# Minibinder variants against a Bacteroidota FAS1 domain-containing protein

Target, a FAS1 domain-containing protein from Bacteroidota: MQKRSYYKLRYMMLFVMSTAVLGACKKNNYLSGGTINNSNVRMTTYDYLAGNSLNQFDSVLLIIDKAGLKDLINQQGVTFFAPTNAAVYAYLNARTIAMQKVDPSAKYTMDTLFKYDLARMADSMRMYVVNQPLTYDKLTADGAKYATQLPGDTAVVAFMPTNNAALGYFNQISTVPQIVTYFQLWQPLADPFQAVNIPNNVGVMNICQTSGIQTTTGTLHVLASFYPLFFYGTQK

Starting binder: DDDDDLFELDFDFLEEHQGDHEEFRKYLEEKLKKMEKRYKEMKKNGDNPVDVQILARFMDQLRELLKQLQ

Computed backbone of the complex, before any changes:
Amino acid sequence: MQKRSYYKLRYMMLFVMSTAVLGACKKNNYLSGGTINNSNVRMTTYDYLAGNSLNQFDSVLLIIDKAGLKDLINQQGVTFFAPTNAAVYAYLNARTIAMQKVDPSAKYTMDTLFKYDLARMADSMRMYVVNQPLTYDKLTADGAKYATQLPGDTAVVAFMPTNNAALGYFNQISTVPQIVTYFQLWQPLADPFQAVNIPNNVGVMNICQTSGIQTTTGTLHVLASFYPLFFYGTQK
Amino acid sequence: DDDDDLFELDFDFLEEHQGDHEEFRKYLEEKLKKMEKRYKEMKKNGDNPVDVQILARFMDQLRELLKQLQ
């Protein structure tokens, strides 16, 4: 029996090396989905992402390069919530589906994005950058609102309790009791609030697969890329 | 079924089936079904209420995404 198809094995080798390093180092320091990290790395945020041995960030870095956002994510004291390649490709697929409702042969590719939508994408990517260091000691379980680098845009960030094993995504044994969550809002959020109770028609929750990385320029949290960029519908 | 992470999309699948909306929709629907099974298990076991809320939210978010992609 094949343990896995060649497709799954190849993907597992690429993604699992990054995830297994993050997840397998986890039970201490304890890097398994919602991983708490206190390590300081001696490189900029951009260079840290570019050095990923499994190339999990190639597509998002290409967008950053084309959009001219490298200096933004490397700005001193910012926090970047980094999506992975999967979120980018899910976004491309969502855009393709929308186009195919009008033209069944349409495809939305990275080239389509760069040719027609780069200016909008440059603005939208600013939703992932908060202009202050969101380290663990700054975060609360109830969460708080933070202005993003996109004018008028507000994110919510919380450091929520979780039993990683119960969620299945983090089904590995884990002693990490908390997870960084990042919400993109498409409607104003009234005070007071608890992040876990933000209505679905107000905000989209993302969880971090790895958080708390301190680069020479700022703080990096890596998103579990479950949804398209911007949940597709929150793109501004 | 190996490493079927509920909260991660399979990049190789997305790349291989780029532009195939039926395969993408079907993939998301299968994810939702697995989340629904896990949600039932968590409620039965009396698991951490915050974890239950997180999973419930992700299920609702996936339902909304599927609706937007129709």

All structures and outcomes described here come from computation, and none has been measured experimentally.

## The binder's N-terminal loop and first two helices

Variant 1 introduces p.Asp2Gln, p.Phe7Ile and p.Glu16Ala into the starting design, which serves as the reference (the best design so far). Binder Phe7 rests on target Leu167, Tyr169 and Ile207, while the other two residues make no stable contact. Together, the mutations have no appreciable predicted effect on binding and are not retained. Ile7 keeps target Leu167 and Tyr169 and trades Ile207 for Phe226, suggesting that this nonpolar patch does not require a ring.

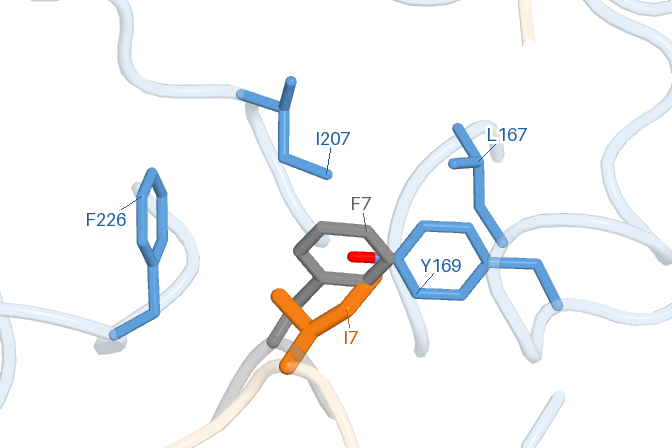
Close-up of p.Phe7Ile with target Leu167, Tyr169, Ile207 and Phe226, showing the old side chain in gray, the new one in orange and target residues in blue. Each close-up shows one of several predicted models, with close polar atoms joined by dashes; the text counts only contacts that most of the models share.

Variant 2 carries p.Phe24Met in helix 2, where the phenyl ring lies against Ala90, Asn93 and Ile97 of a target helix. Modelling places it far below the reference. Met24 only grazes target Asn93 and Ile97, and binder Gln18, Ile54 and Phe58 also lose contacts. A flexible chain probably cannot replace the broad, rigid face of the ring.

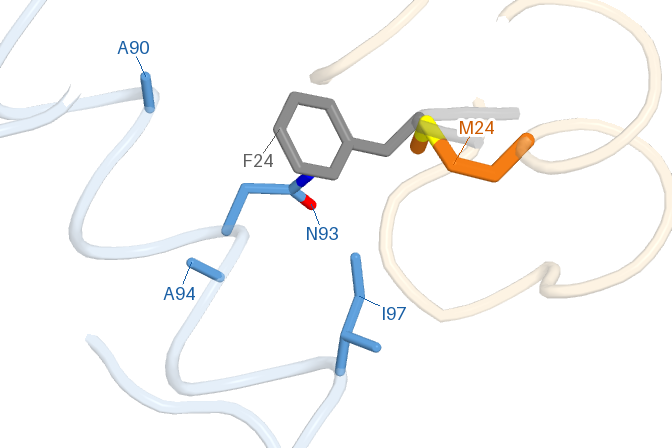
Close-up of p.Phe24Met with target Ala90, Asn93, Ala94 and Ile97.

Variant 3 combines p.Glu16Pro, p.Phe24Val and p.Leu62Gly. Binder Glu16 has no stable partner, Phe24 covers the target helix, and Leu62 touches target Phe226. Predicted target engagement is greatly reduced relative to the reference. The binder shifts, and none of the new residues holds a contact. Loss of the ring may contribute, but proline and glycine also tend to destabilize helices, so the causes cannot be separated.

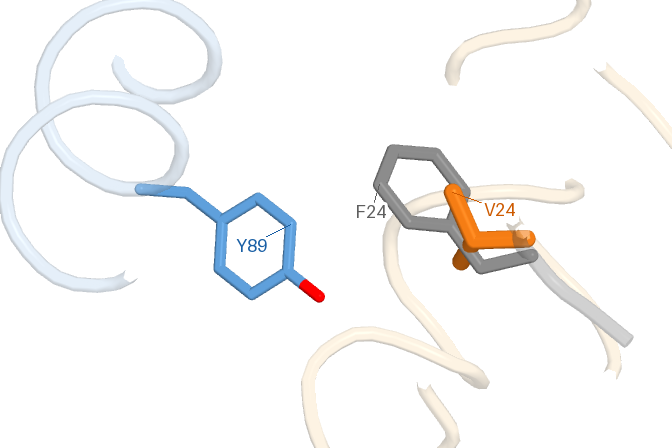
Close-up of p.Phe24Val with target Tyr89, the old binder overlaid on the new pose.

Variant 4 combines p.Leu14Ser, p.Met35Leu and p.Gln68Glu. Binder Leu14 sits on target Ala86, Tyr89 and Ala90, Met35 meets target Phe226, and Gln68 skims several residues, including target Tyr232. This is probably a much worse binder, by prediction. The pose moves, and although Glu68 reaches target Tyr232, positions 14 and 35 disengage, as does binder Phe11. Serine may be too small and polar for the site of Leu14, though it is not tested alone.

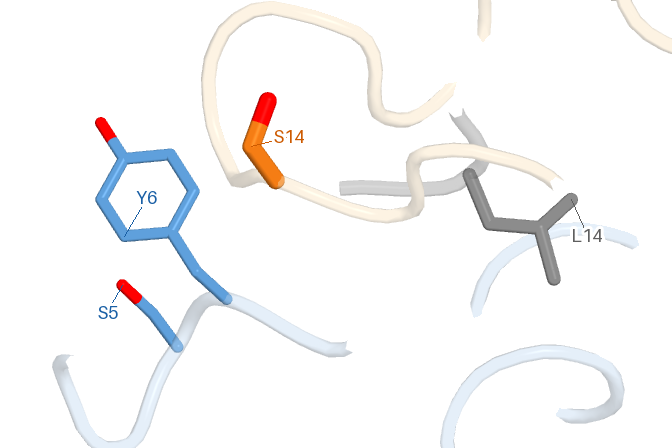
Close-up of p.Leu14Ser with target Ser5 and Tyr6, the old binder overlaid on the new pose.

Variant 5 carries p.Asp10Met at a loop residue that scarcely reaches target Tyr7. According to the prediction, the mutation makes the binder far worse at holding the target. Met10 gains target Phe226, but binder Gln18, Ile54 and Gln61 lose target Tyr89, Leu167 and Phe231, respectively. Aspartate just before a helix often stabilizes its first turn, so the cost may lie in the binder's own structure.

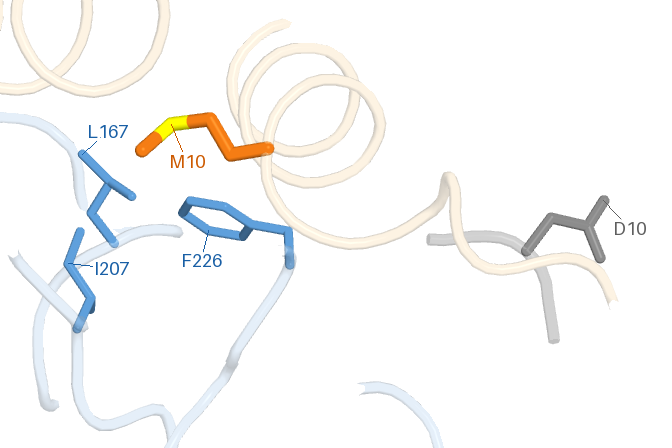
Close-up of p.Asp10Met with target Leu167, Ile207 and Phe226, the old binder overlaid on the new pose.

Variant 6 combines p.Phe11Tyr, p.Gln18Gly and p.Leu65Phe. Binder Phe11 contacts target Asn85, Ala86 and Tyr89, Gln18 shares that tyrosine, and Leu65 lies on target Pro228 and Phe231. The computed verdict is essentially unchanged binding, and the reference stands. Tyr11 loses target Ala86 and Gly18 leaves Tyr89, while Phe65 adds Ala94 to its partners. Small gains and losses may cancel.

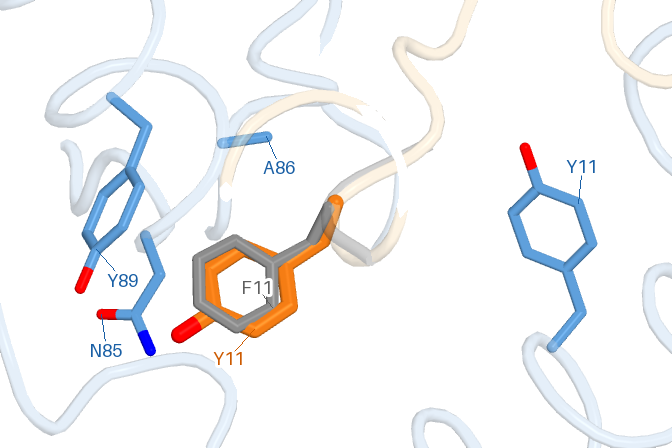
Close-up of binder p.Phe11Tyr with target Tyr11, Asn85, Ala86 and Tyr89.

## Polar contacts at target Met205 and Asn93

Variant 7 carries p.Gln61Ile in helix 3. The glutamine nestles among target Val204, Met205, Tyr227 and Phe231, hydrogen-bonding to the Met205 backbone and to Tyr227. The predicted effect on binding is unfavorable. Ile61 touches target Asn200, Tyr227 and Phe231 but can form neither bond, and binder Phe58 loses its backbone bond to target Tyr227. Despite its largely nonpolar surroundings, this site appears to need a polar tip.

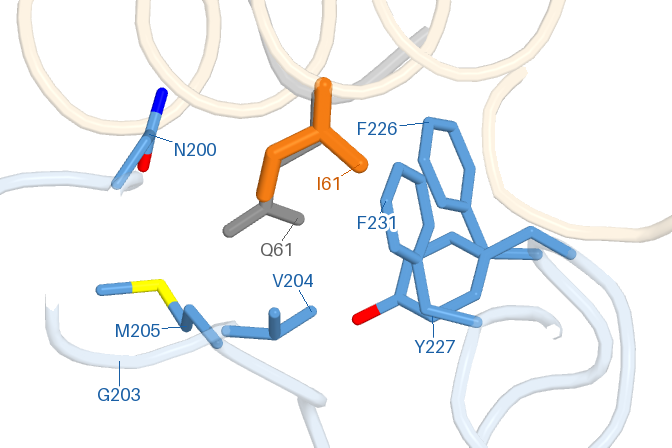
Close-up of p.Gln61Ile with target Asn200, Val204, Met205, Tyr227 and Phe231.

Variant 8 carries p.Gly19Gln between helices 1 and 2, where the glycine backbone hydrogen-bonds to target Asn93. Modelling puts it level with the reference, which is kept. Gln19 gives up that bond and leans on target Lys107, apparently an even exchange.

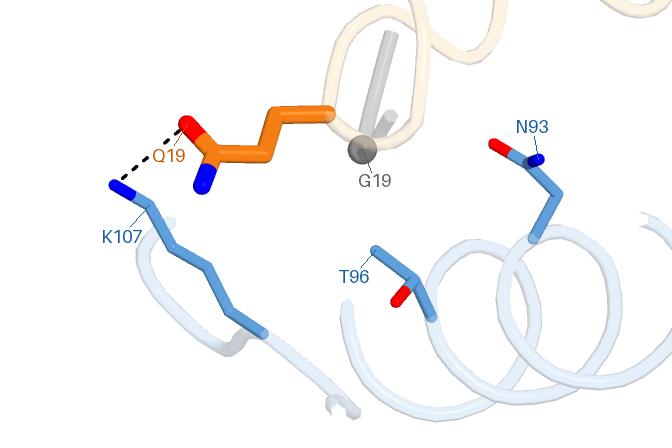
Close-up of p.Gly19Gln with target Asn93, Thr96 and Lys107.

## Aromatic side chains in the loop and helix 2

Variant 9 combines p.Asp2His, p.Asp10Tyr and p.Lys31Tyr. Binder Asp2 has no lasting contact, while Asp10 and Lys31 only brush target Tyr7 and Phe226, respectively. Computed engagement falls far below that of the reference. The variant cannot be placed reliably on the target, so contacts offer no explanation. The result echoes variant 5 in removing Asp10, but either accompanying mutation could also matter.

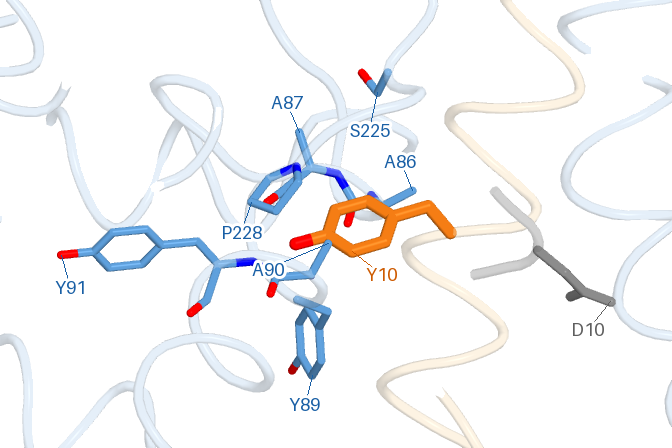
Close-up of p.Asp10Tyr with target Ala86, Tyr89, Ala90, Ser225 and Pro228, the variant overlaid on the earlier design's pose.

Variant 10 carries p.Phe24Tyr, adding a hydroxyl to the ring that covers target Ala90, Asn93 and Ile97. The prediction is of a probably neutral change, and it is not adopted. Tyr24 loses target Ala90 but keeps Asn93 and Ile97. Set beside methionine and valine, this suggests that the aromatic ring is the important feature.

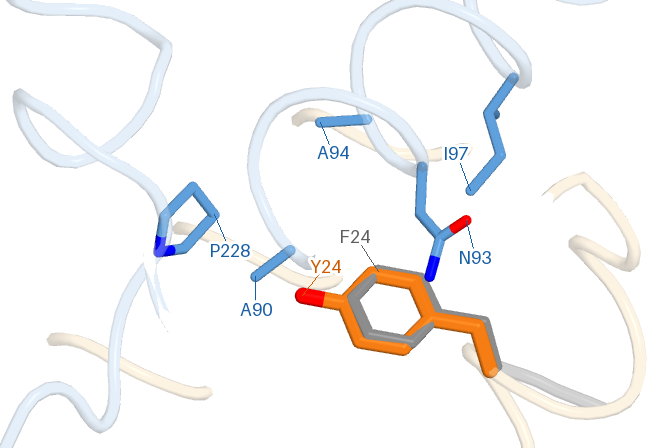
Close-up of p.Phe24Tyr with target Ala90, Asn93, Ala94 and Ile97.

Variant 11 carries p.Phe7Met, replacing the ring that meets target Leu167, Tyr169 and Ile207. The binder is predicted to be no better or worse at holding the target, so Phe7 stays. Met7 retains only target Tyr169. As in variant 1, exact fit here seems to matter little.

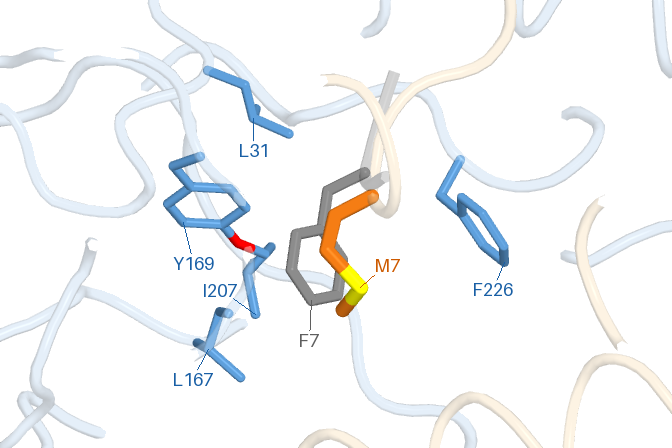
Close-up of p.Phe7Met with target Leu167, Tyr169, Ile207 and Phe226.

## The target loop around Phe226

Variant 12 combines p.Glu16Phe, p.Gln61Leu and p.Glu64Leu. Binder Glu16 lacks a stable contact, Gln61 bonds to target Met205 and Tyr227, and Glu64 lies against target Phe231. The modelled verdict is reduced binding. In a shifted pose, Leu61 meets target Phe226 and Tyr227, Leu64 meets Thr234, and Phe16 finds no partner. Losing the glutamine's hydrogen bonds is a plausible cause, given variant 7.

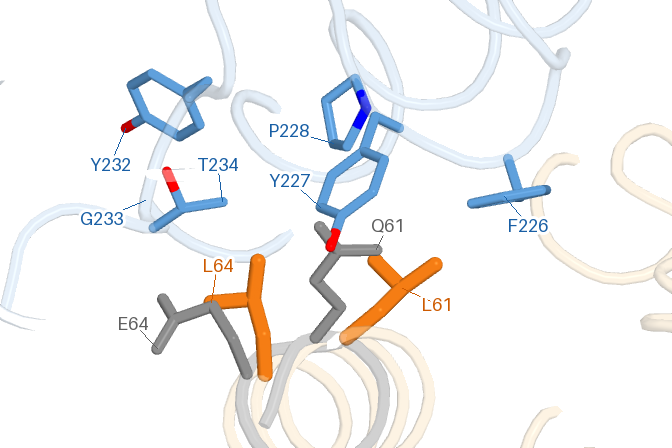
Close-up of p.Gln61Leu and p.Glu64Leu with target Phe226, Tyr227, Pro228 and Thr234, the old binder overlaid on the new pose.

Variant 13 carries p.Glu8Gln at a loop residue in marginal contact with target Gln209, Ser225 and Phe226. No real effect on binding is predicted, and the mutation is dropped. Gln8 touches target Ala224 and hydrogen-bonds to Gln209 and the Ser225 backbone. Such bonds may gain little over those the same groups would make with water.

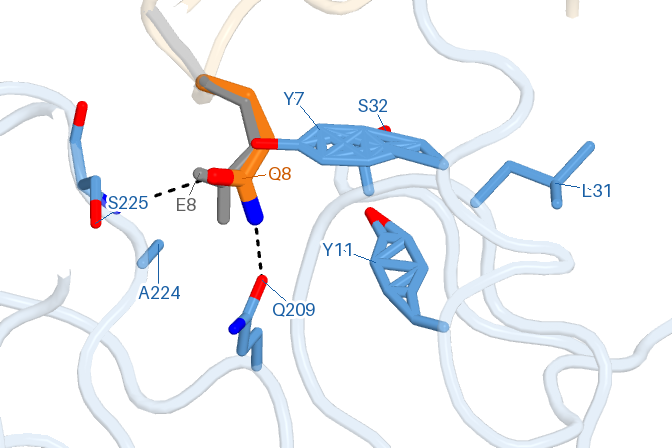
Close-up of p.Glu8Gln with target Gln209, Ala224 and Ser225.

Variant 14 carries p.Leu62Arg in helix 3, where leucine abuts target Phe226. Computation sets it alongside the reference, which remains in place. Arg62 hydrogen-bonds to the backbone of that phenylalanine. Binder Phe7 and Glu8 also gain target Phe226, but Met35 loses it and Gln61 and Glu64 lose target Phe231, so the changes probably balance.

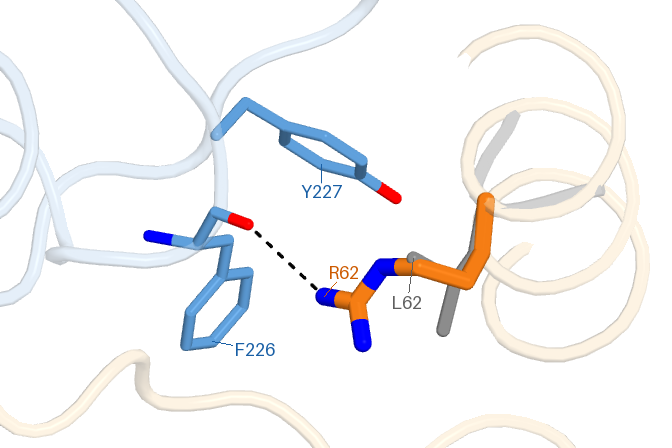
Close-up of p.Leu62Arg with target Phe226 and Tyr227.

## The ends of the target helix and the outer loops

Variant 15 combines p.Glu8Asp, p.Phe11Glu and p.His21Ile. Binder Glu8 grazes the target near Ser225, Phe11 covers target Asn85, Ala86 and Tyr89, and His21 touches target Ile97 and hydrogen-bonds to Gln100. Predicted engagement is improved, and this variant becomes the reference. Glu11 hydrogen-bonds to target Asn85 while still touching Tyr89, Ile21 spreads over target Thr96, Ile97 and Gln100, and Asp8 remains peripheral. A polar partner at one end of the target helix and nonpolar packing at the other may both help, but no mutation is isolated.

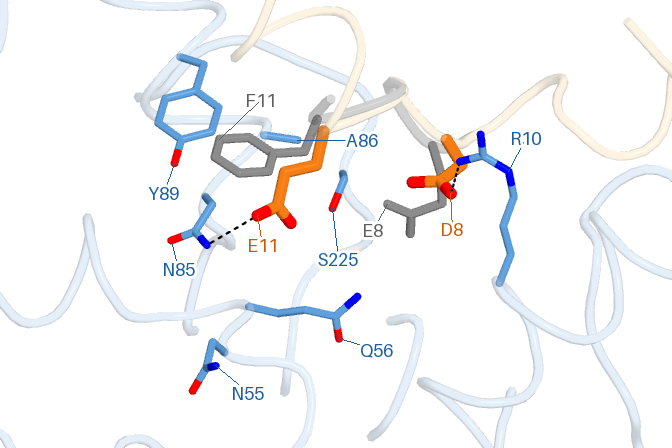
Close-up of p.Phe11Glu and p.Glu8Asp with target Arg10, Asn85, Ala86, Tyr89 and Ser225.

Variant 16 adds p.Leu6Lys to this new reference, at a loop residue that hardly touches target Phe226. The model indicates a probably better binder, and the mutation is carried forward. Lys6 only skims target Gly168, so its own contacts do not explain the gain. Binder Phe7 and Asp8 now reach target Phe226, and Met42 reaches Ala166. A positive charge may help the very acidic loop settle differently.

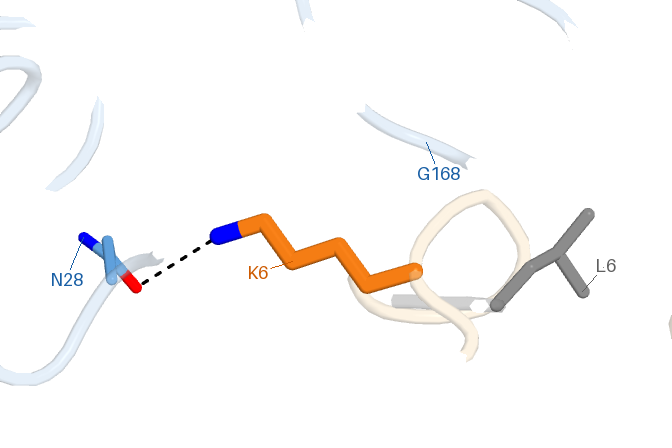
Close-up of p.Leu6Lys with target Asn28 and Gly168, the old binder overlaid on the new pose.

Variant 17 carries p.Arg57Lys in helix 3. The arginine lies on target Met205 and hydrogen-bonds to the backbones of Ile198 and Gly203. According to the prediction, the binder holds the target about as well as before, and Arg57 is kept. Lys57 preserves the Met205 contact and the Ile198 bond and adds target Val196, though the Gly203 bond and two bonds elsewhere disappear. A long chain with a positive tip seems sufficient.

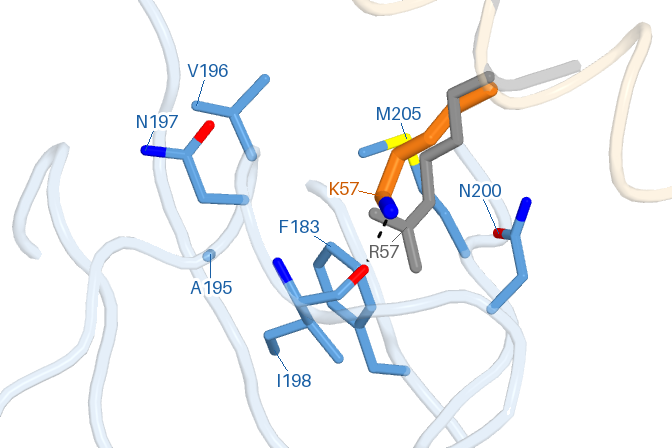
Close-up of p.Arg57Lys with target Val196, Ile198, Asn200 and Met205.

## The complete interface

The best design is variant 16, which carries p.Leu6Lys, p.Glu8Asp, p.Phe11Glu and p.His21Ile. It is predicted to bind far better than the starting design, with a confidently modelled interface.

Final binder: DDDDDKFDLDEDFLEEHQGDIEEFRKYLEEKLKKMEKRYKEMKKNGDNPVDVQILARFMDQLRELLKQLQ

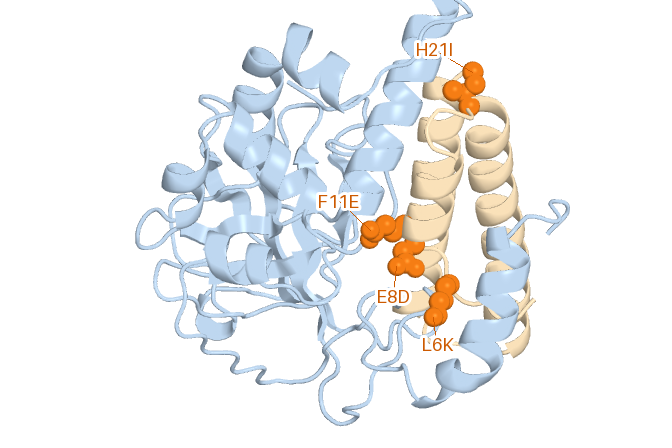
The whole final complex, with the target in pale blue, the binder in pale orange and side chains that differ from the start as orange spheres.

Along the target helix from Asn85 to Lys101, the predictions favor an aromatic ring at binder position 24, either phenylalanine or tyrosine, with Leu14 retained against target Ala86 and Tyr89. Binder Glu11 and Ile21 suit the two ends of this helix, although they are supported only as a set with Asp8.

On the neighboring surface, they favor glutamine at binder position 61, bonding to target Met205 and Tyr227, and arginine or lysine at position 57, facing the target backbone at Ile198. Binder Phe58 covers target Leu167, Met205, Ile207, Phe226 and Tyr227, and binder Asp51, Gln53 and Asp60 supply hydrogen bonds, but the need for these residues is untested. In the binder's N-terminal loop, lysine is preferred to leucine at position 6, and position 7 accepts several nonpolar side chains.

The predictions argue against removing the ring at binder position 24, making position 61 aliphatic, or replacing Asp10 with a large hydrophobic residue. Less directly, they discourage shrinking Leu14 or placing proline and glycine within the binder's helices.